The starting design is a 73-residue minibinder whose three helices are modelled against a DNA-directed RNA polymerase sigma-70 factor from Bacteroidota. All structures and outcomes here are computed rather than measured, so every statement about binding is a prediction.

Target: MSTFEEILAGCLKQDNKSKEMIYKSFYGYLIAVILRYVRERADAEELVNDSFIKIFKNIHTFRHPQDPEQLQNAFRAWSSRISSRTAIDFLRSKKVYLNIDDISEDQHRATSESAIAQLNAQDILKLLNALPDTHRIIFNMYEIEGFSHDEIAKTLDIPVSSSRVYLTRAKNKLRELYSIPTN

Starting binder: MEEIEEELDELYKLGLKLPGEPEAAAFFSIFGVIAVDEEYGDKDPEKNEEGYKIYREKLKELRKVMDERERAQ

The predicted pose of the binder on its target:
């Protein structure tokens, strides 16, 4: 059984078996990342494959952490950012985030009840999907992926102040959609 | 401040039950932000900022634990 370090070394040498091992091991992780940005699963499946192409093309730029026990965690974070940017580029090509006034038709959703106590992965996606696309992108980038406001502003070609405003609006909208679970 | 920390601990434990790090991070980020803002928000900006510090530390820990769990598989 190959260690993760050995598998990455194989990818650097363009070994197809090593690439296949990474693809199979990280597909589920990366499609879940992309689904936080892109509503349609068919689009997300195409984007995860685009992400792997970029990952393998740019794997020589991945910087190994000082602590080798953090190698896999560092790779997950590095690949997640590539996948996030891939999803964002897709959304920008469709001009989705340019309409900041676009409000979901389900704005009248009642406050949360005990249903939150039975929350699963699909219910989490429904919450994110209820946000306008620009709000959802910026919430994901800042709160979940850890991008700075400067990085967000540069990625989306918007002022830093706008990134802060959209984040505040995203948080307010999430609060309006649901209350905190009692359990 | 003790009330928010207890609530964030409960959310943390619920997050650990989710299938993977992407789902757990999304859950904790959404409901952690809601919890802090509901408790403080603009009414108490200093406590709101402190609540966010606690939330962010717990988010980092949650992601680390989930990644380690998946690595062990």
């Amino acid at each position: 059984m190959s260690t993760f370090e050995e598998i990455l070394a194989g990818c650097l040498k363009q070994d197809n078996k090593s690439k296949e091992m990474i693809y199979k091991s990280f597909y589920g992780y990366l499609i879940a990342v992309i689904l936080r940005y892109v509503r349609e699963r068919a689009d997300a499946e195409e984007l995860v494959n685009d992400s792997f192409i970029k990952i393998f093309k740019n794997i020589h730029t991945f910087r190994h952490p000082q602590d080798p026990e953090q190698l896999q965690n560092a790779f997950r974070a590095w690949s997640s950012r590539i996948s996030s940017r891939t999803a964002i580029d897709f959304l920008r090509s469709k001009k989705v985030y340019l309409n900041i006034d676009d409000i979901s038709e389900d704005q009248h959703r009642a406050t949360s009840e005990s249903a939150i106590a039975q929350l699963n992965a699909q219910d989490i996606l429904k919450l994110l999907n209820a946000l306008p696309d620009t709000h959802r992108i910026i919430f994901n980038m800042y709160e979940i992926e850890g991008f700075s406001h400067d990085e967000i502003a540069k990625t989306l070609d918007i002022p830093v102040s706008s990134s802060r405003v959209y984040l505040t609006r995203a948080k307010n909208k999430l609060r309006e959609l649901y209350s905190i679970p009692t359990n | 401040m003790e009330e928010i920390e207890e609530e964030l601990d409960e959310l943390y434990k619920l997050g650990l039950k989710l299938p993977g790090e992407p789902e757990a991070a999304a859950f904790f980020s959404i409901f952690g932000v809601i919890a802090v803002d509901e408790e403080y928000g603009d009414k108490d900006p200093e406590k709101n900022e402190e609540g966010y510090k606690i939330y962010r530390e717990k988010l980092k820990e949650l992601r680390k634990v989930m990644d380690e769990r998946e690595r062990a598989q």

The binder's second helix lays Phe27, Ile30, Phe31 and Ile34 against a hydrophobic target surface that includes Ile116, Ile124, Leu127, Phe139 and Leu174. Its third helix makes polar contacts with the target's Arg76, Glu143 and Lys171. Every edit is to the binder, and each mutant is compared with the incumbent, the best design so far.

Problem: What happens when Ser29 to Thr, in the second helix, is combined with Asn48 to Phe, in the third?

Solution: The modelled interface deteriorates. Ser29 rests against the target's Phe139 and Ile144, whereas Asn48 has no consistent partner. Threonine's extra methyl group may crowd that spot, but the mutant cannot be placed reliably, and either edit could be responsible.

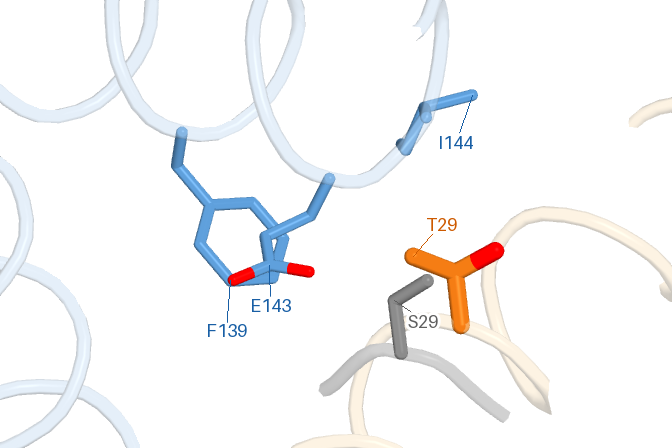
Ser29 to Thr beside the target's Phe139, Glu143 and Ile144, with the old side chain gray, the new one orange and target residues blue. Throughout, dashed lines are the polar contacts of just the one model drawn; some don't hold up in repeat predictions, and the text doesn't count them.

Problem: How does Ser29 to Val fare alongside Glu70 to Leu, in the third helix?

Solution: The pair is predicted to weaken binding, and the pose is uncertain. Valine, like threonine, branches close to the backbone and may fit poorly against the target's Phe139 and Ile144. Leucine also cannot keep Glu70's salt bridge to target Arg76, which offers another explanation.

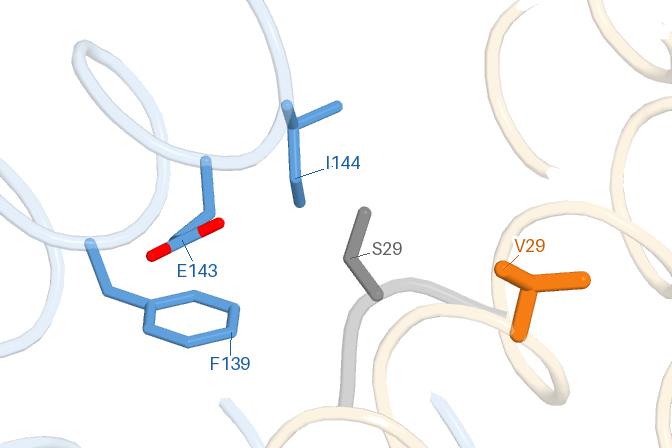
Ser29 to Val, laid onto the earlier design's pose, near the target's Phe139, Glu143 and Ile144.

Problem: What follows from Ile4 to Leu, in the first helix, with Glu39 to Leu, in the second?

Solution: The modelled interface improves, and this mutant becomes the incumbent. Neither position touches the target consistently, before or after, but binder Arg56 gains a salt bridge to target Glu143. Leucine favors helices, so the benefit may be indirect; local contacts do not explain it.

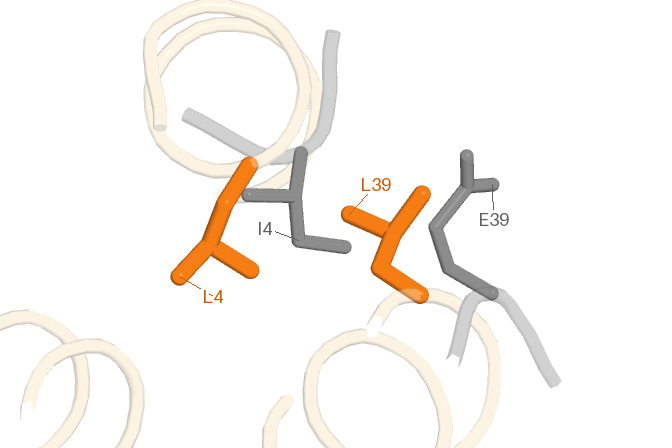
Ile4 to Leu and Glu39 to Leu, with no target residue close enough to be drawn.

Problem: How does the complex respond to Ala24 to Gly, in the second helix, and Tyr52 to His, in the third?

Solution: These edits are predicted to destabilize it, and no dependable pose emerges. Tyr52 hydrogen-bonds to target Lys171, which the shorter histidine may not reach. Ala24 has no regular contact, but glycine's flexibility could loosen the main binding helix.

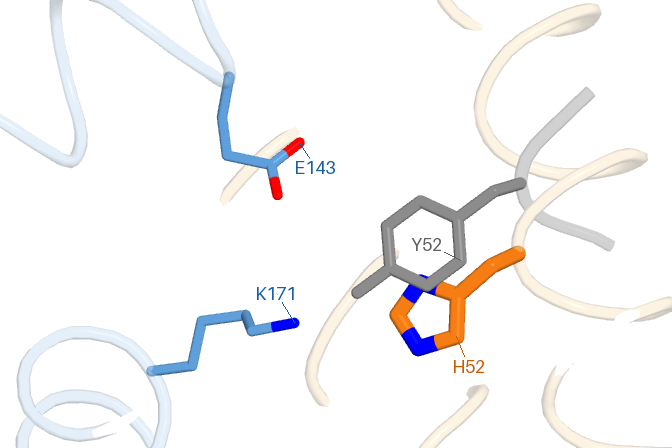
Tyr52 to His near the target's Glu143 and Lys171.

Problem: What comes of Glu21 to Arg, early in the second helix, with Arg71 to Trp, late in the third?

Solution: The modelled interface deteriorates sharply, leaving the binder's placement in doubt. In the incumbent, Glu21 grazes the target's Tyr29 and Arg76, and Arg71 leans on its Gln72. A positive charge near Arg76 might be repelled, and a bulky tryptophan might not fit.

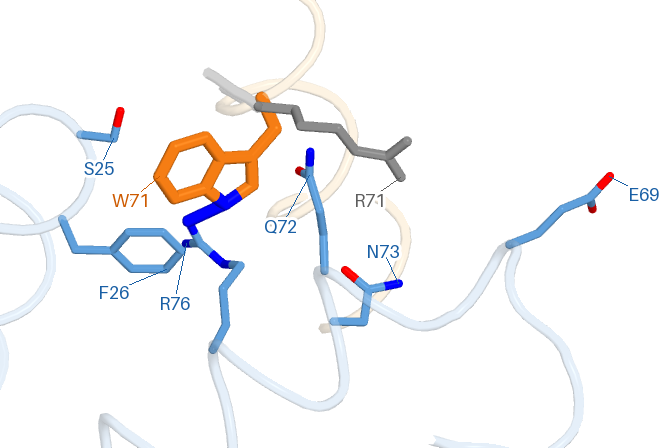
Arg71 to Trp among target residues including Glu69, Gln72, Asn73 and Arg76.

Problem: What do Tyr52 to Met and Arg71 to Leu do together in the third helix?

Solution: They are predicted to weaken binding. Methionine lacks the hydroxyl that Tyr52 offers target Lys171, and leucine changes the side chain facing target Gln72. Both Tyr52 replacements accompany setbacks, suggesting that its hydrogen bond matters, though neither is tested alone or yields a trustworthy pose.

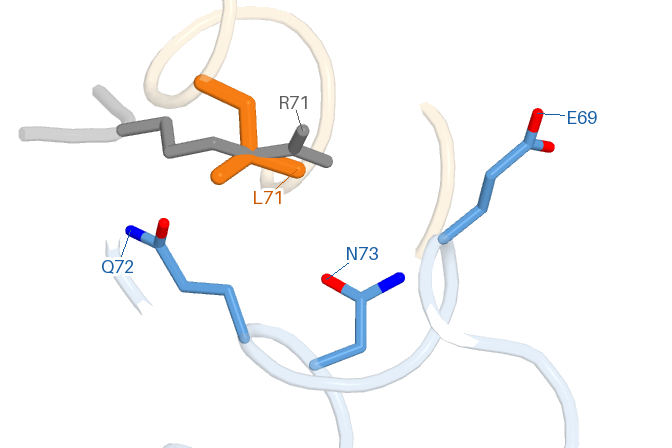
Arg71 to Leu beside the target's Glu69, Gln72 and Asn73.

Problem: Where do Phe27 to Thr, in the second helix, and Arg56 to Tyr, in the third, leave the design?

Solution: Predicted binding weakens greatly, and the model settles on no clear arrangement. Phe27 covers the target's Ile116, Leu119 and Ile124, a greasy patch that small, polar threonine probably cannot fill. Uncharged tyrosine also forfeits Arg56's salt bridge to target Glu143.

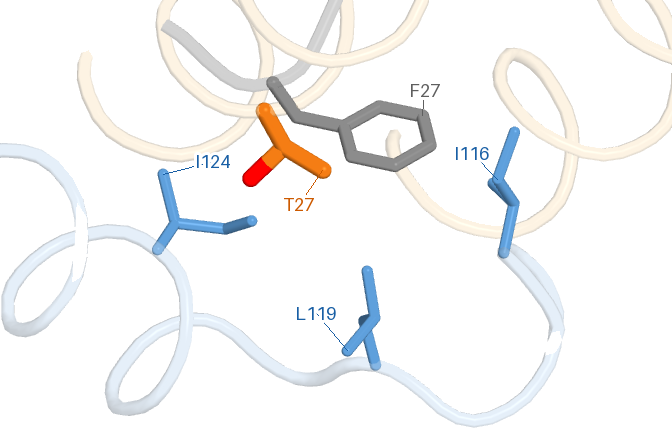
Phe27 to Thr facing the target's Ile116, Leu119 and Ile124.

Problem: What is the effect of Glu10 to Arg and Leu14 to Ile, both in the first helix?

Solution: The modelled interface improves greatly, and both edits are carried forward. Glu10 has no stable partner, whereas arginine lies against the target's oppositely charged Glu113. Leu14 only brushes the target's Ile116 and Ala117, while isoleucine packs against them. Binder Ile34 also reaches target Ile180. Charge and shape may both contribute.

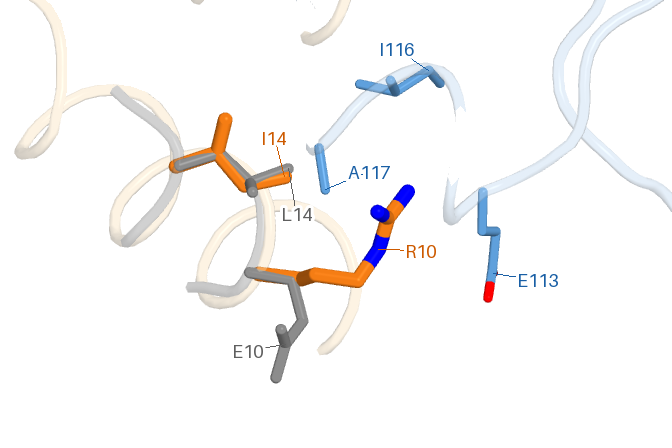
Leu14 to Ile and Glu10 to Arg near the target's Glu113, Ile116 and Ala117.

Problem: How does Pro22 to Asp, early in the second helix, work out with Arg56 to Lys?

Solution: A large destabilization of the complex is predicted. Aspartate keeps proline's contacts with the target's Tyr29, Ala32 and Val33 and trades a backbone hydrogen bond to its Arg36 for a salt bridge. However, it sits near the target's like-charged Glu145. Lys56, meanwhile, loses the bridge to target Glu143. These costs seem to outweigh the new ion pair.

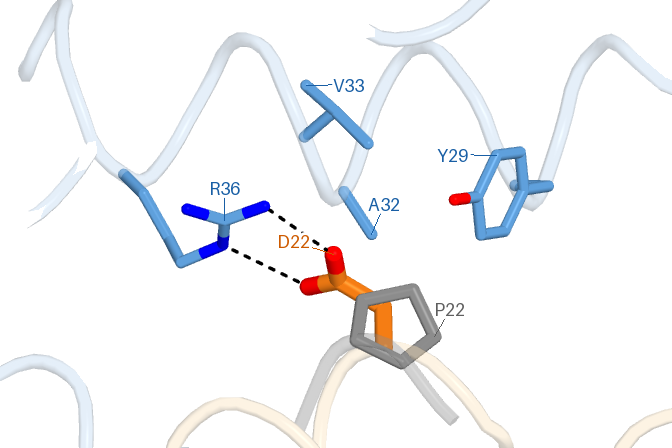
Pro22 to Asp beside the target's Tyr29, Ala32, Val33 and Arg36.

Problem: What results from returning Arg10 to Glu while changing Phe31 to Leu, in the second helix?

Solution: The modelled interface is about as good as before, so the incumbent stays. Position 10 lets go of target Glu113. Leucine keeps target Tyr178 but exchanges Ile116, Leu119 and Leu127 for Ile124, while neighboring binder residues repack. This suggests that another hydrophobic residue can serve at 31, and that Arg10 is not indispensable.

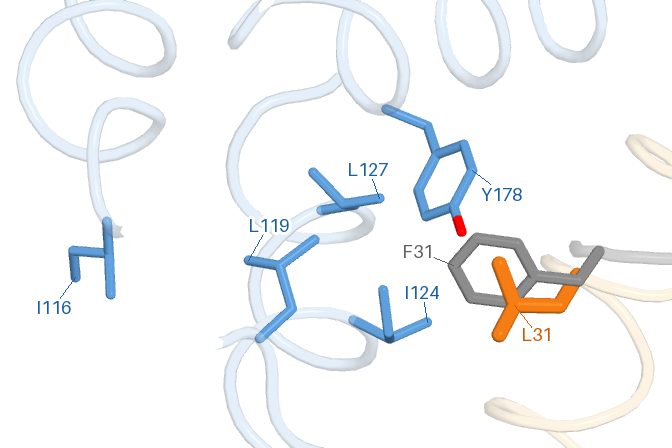
Phe31 to Leu among the target's Ile116, Leu119, Ile124, Leu127 and Tyr178.

Problem: What happens in the second helix with Phe31 to His and Ile34 to Met?

Solution: Binding is predicted to weaken substantially. Histidine hydrogen-bonds to target Tyr178 but abandons Ile116, Leu119 and Leu127. Methionine keeps the target's Leu174 and Arg175, swapping Ile180 for Lys171, and binder Asp37 gains a salt bridge to that lysine. The added polar contacts apparently cannot repay the lost hydrophobic packing.

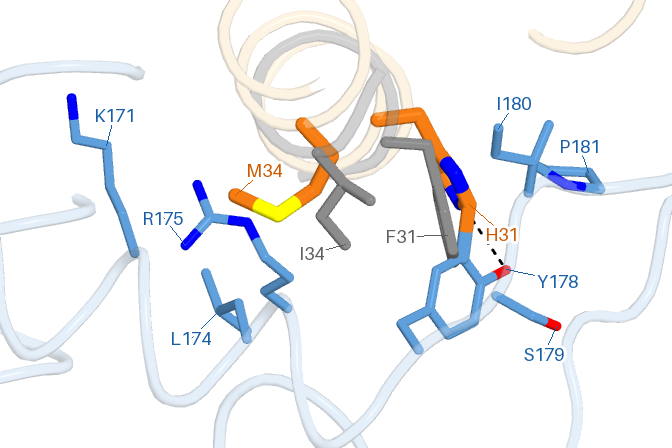
Phe31 to His and Ile34 to Met near target residues including Lys171, Leu174, Arg175, Tyr178 and Ile180.

Problem: How does the design take Glu38 to Asp, in the second helix, with Arg56 to Lys?

Solution: The modelled interface deteriorates markedly. Yet Asp38 retains the salt bridge to target Arg175, and Lys56 retains the one to target Glu143, adding a hydrogen bond to its backbone. Binder Ile34 does lose target Ile180. Shorter side chains may strain the geometry, but the contacts hardly explain so large a drop.

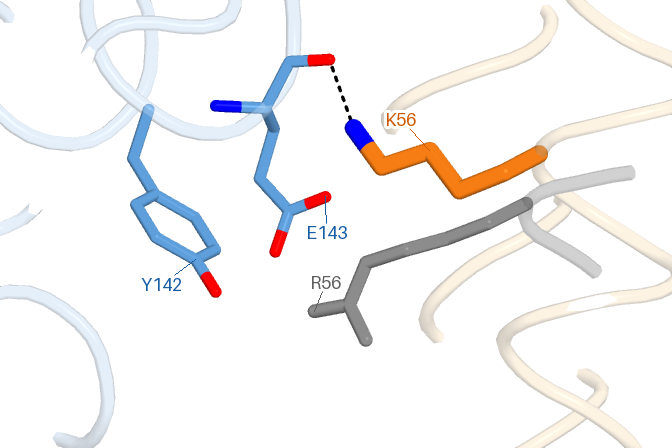
Arg56 to Lys beside the target's Tyr142 and Glu143.

Problem: What do Pro22 to Ala and, in the third helix, Tyr55 to Leu bring?

Solution: They are predicted to destabilize the complex. Alanine preserves the backbone hydrogen bond to target Arg36 but loses proline's packing on Tyr29, Ala32 and Val33. Leucine cannot make Tyr55's hydrogen bond to target Glu143. Some extra packing along the second helix appears insufficient to compensate.

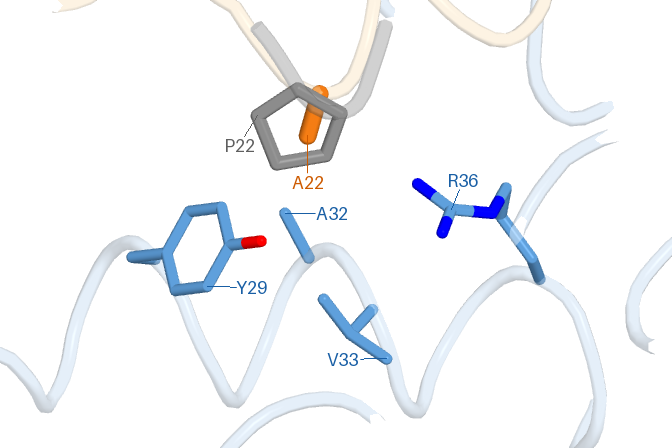
Pro22 to Ala facing the target's Tyr29, Ala32, Val33 and Arg36.

Problem: What comes of Glu7 to Ile, in the first helix, together with Arg71 to Val?

Solution: Binding is predicted to strengthen, making this the new incumbent. Glu7 sits near the target's like-charged Glu113; isoleucine removes that repulsion and packs on target Ile180. Binder Arg10 and Leu11 engage target Pro181, and Glu23 reaches target Leu125, although Ile14, Leu18 and Phe31 each shed some packing. Valine still touches target Gln72. The contacts point toward position 7, but neither edit is isolated.

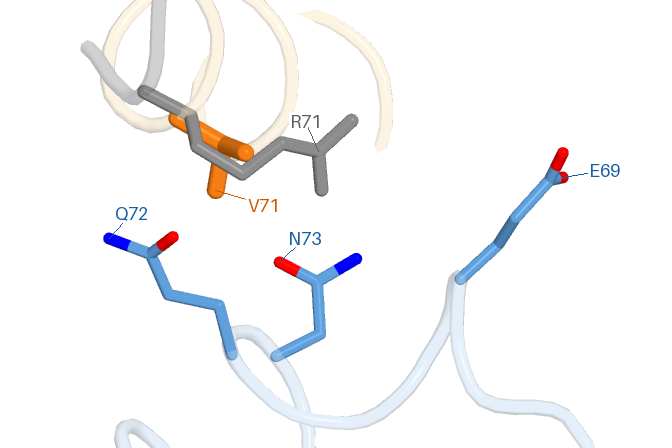
Arg71 to Val beside the target's Glu69, Gln72 and Asn73.

Problem: How do Ala26 to Gly and Ile30 to Val, both in the second helix, affect the complex?

Solution: They are predicted to destabilize it severely. Glycine retains only a glancing contact with target Arg36, and valine exchanges target Leu127 for Ile124. Binder Ile7 and Leu11 also lose the target's Ile180 and Pro181. Trimming these central side chains may loosen the helix and shift the whole binder.

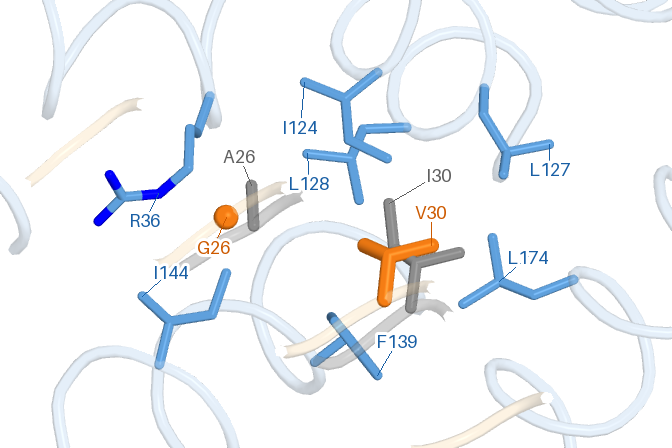
Ile30 to Val and Ala26 to Gly near target residues including Arg36, Ile124, Leu127, Leu128, Phe139 and Leu174.

Problem: What follows when Ile14 to Leu is paired with Arg56 to Met?

Solution: The modelled interface deteriorates steeply. Position 14 is marginal either way, skimming target Ile116 before and Pro181 after. Methionine relieves Arg56's repulsion with target Lys171 but surrenders the bridge to Glu143, and binder Glu38 loses its bridge to target Arg175. Every Arg56 replacement accompanies a large loss, even when charge is kept, hinting that arginine's reach and shape matter too.

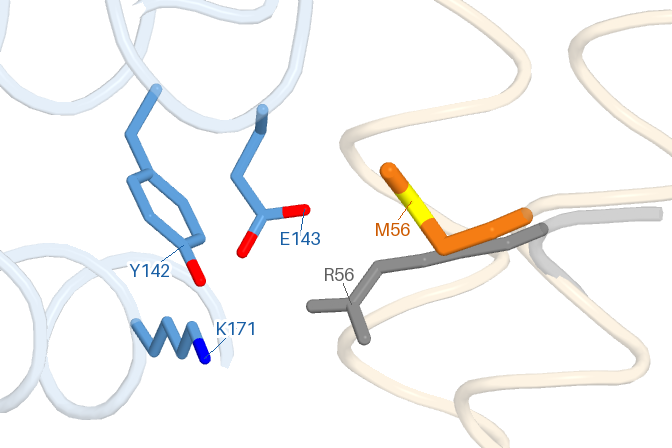
Arg56 to Met near the target's Tyr142, Glu143 and Lys171.

Problem: What do Ala25 to Val and Glu38 to Tyr do in the second helix?

Solution: Much weaker binding is predicted. Like alanine, valine only just meets target Ile144, and it also brushes Arg36. Tyrosine gives up Glu38's salt bridge to target Arg175 without finding another partner, and binder Arg63 stops packing on target Ile144. The lost bridge is a plausible cause, though valine is also a poorer helix former than alanine.

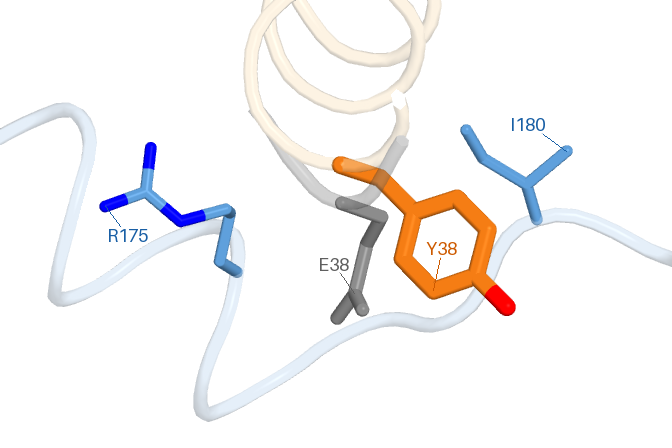
Glu38 to Tyr near the target's Arg175 and Ile180.

The best design overall carries Ile4 to Leu, Glu7 to Ile, Glu10 to Arg, Leu14 to Ile, Glu39 to Leu and Arg71 to Val. Its interface is modelled with confidence, and it is predicted to bind far better than the start.

Best design: MEELEEILDRLYKIGLKLPGEPEAAAFFSIFGVIAVDELYGDKDPEKNEEGYKIYREKLKELRKVMDEREVAQ

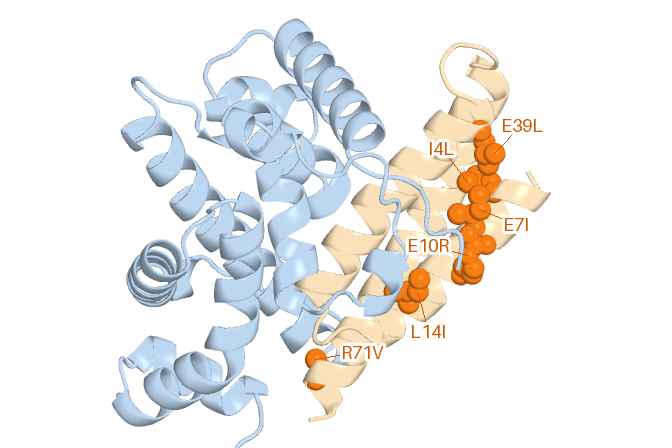
The whole final complex, with the target pale blue, the binder pale orange and the side chains that differ from the start as orange spheres.

Since edits come in pairs, single-position preferences remain inferences. The predictions favor a hydrophobic second helix, with Phe27, Ile30, Phe31 and Ile34 covering the target surface from Ile116 and Leu127 to Leu174 and Ile180; leucine seems tolerable at 31. Pro22 suits the target's Tyr29, Ala32 and Val33, while small Ala26 and Ser29 fit beside the core. In the first helix, Ile7, Arg10 and Leu11 extend the interface onto the target's loop around Ile180 and Pro181.

Around that core, the predictions favor long, complementary polar side chains: binder Glu38 for target Arg175, Tyr52 for Lys171, Tyr55 and Arg56 for Glu143, and Asp67 and Glu70 for Arg76. They argue against glycine in the second helix, smaller polar residues in its hydrophobic face, branching at 29, an acid at 7 or 22, and shortening or neutralizing the side chains at 38 and 56.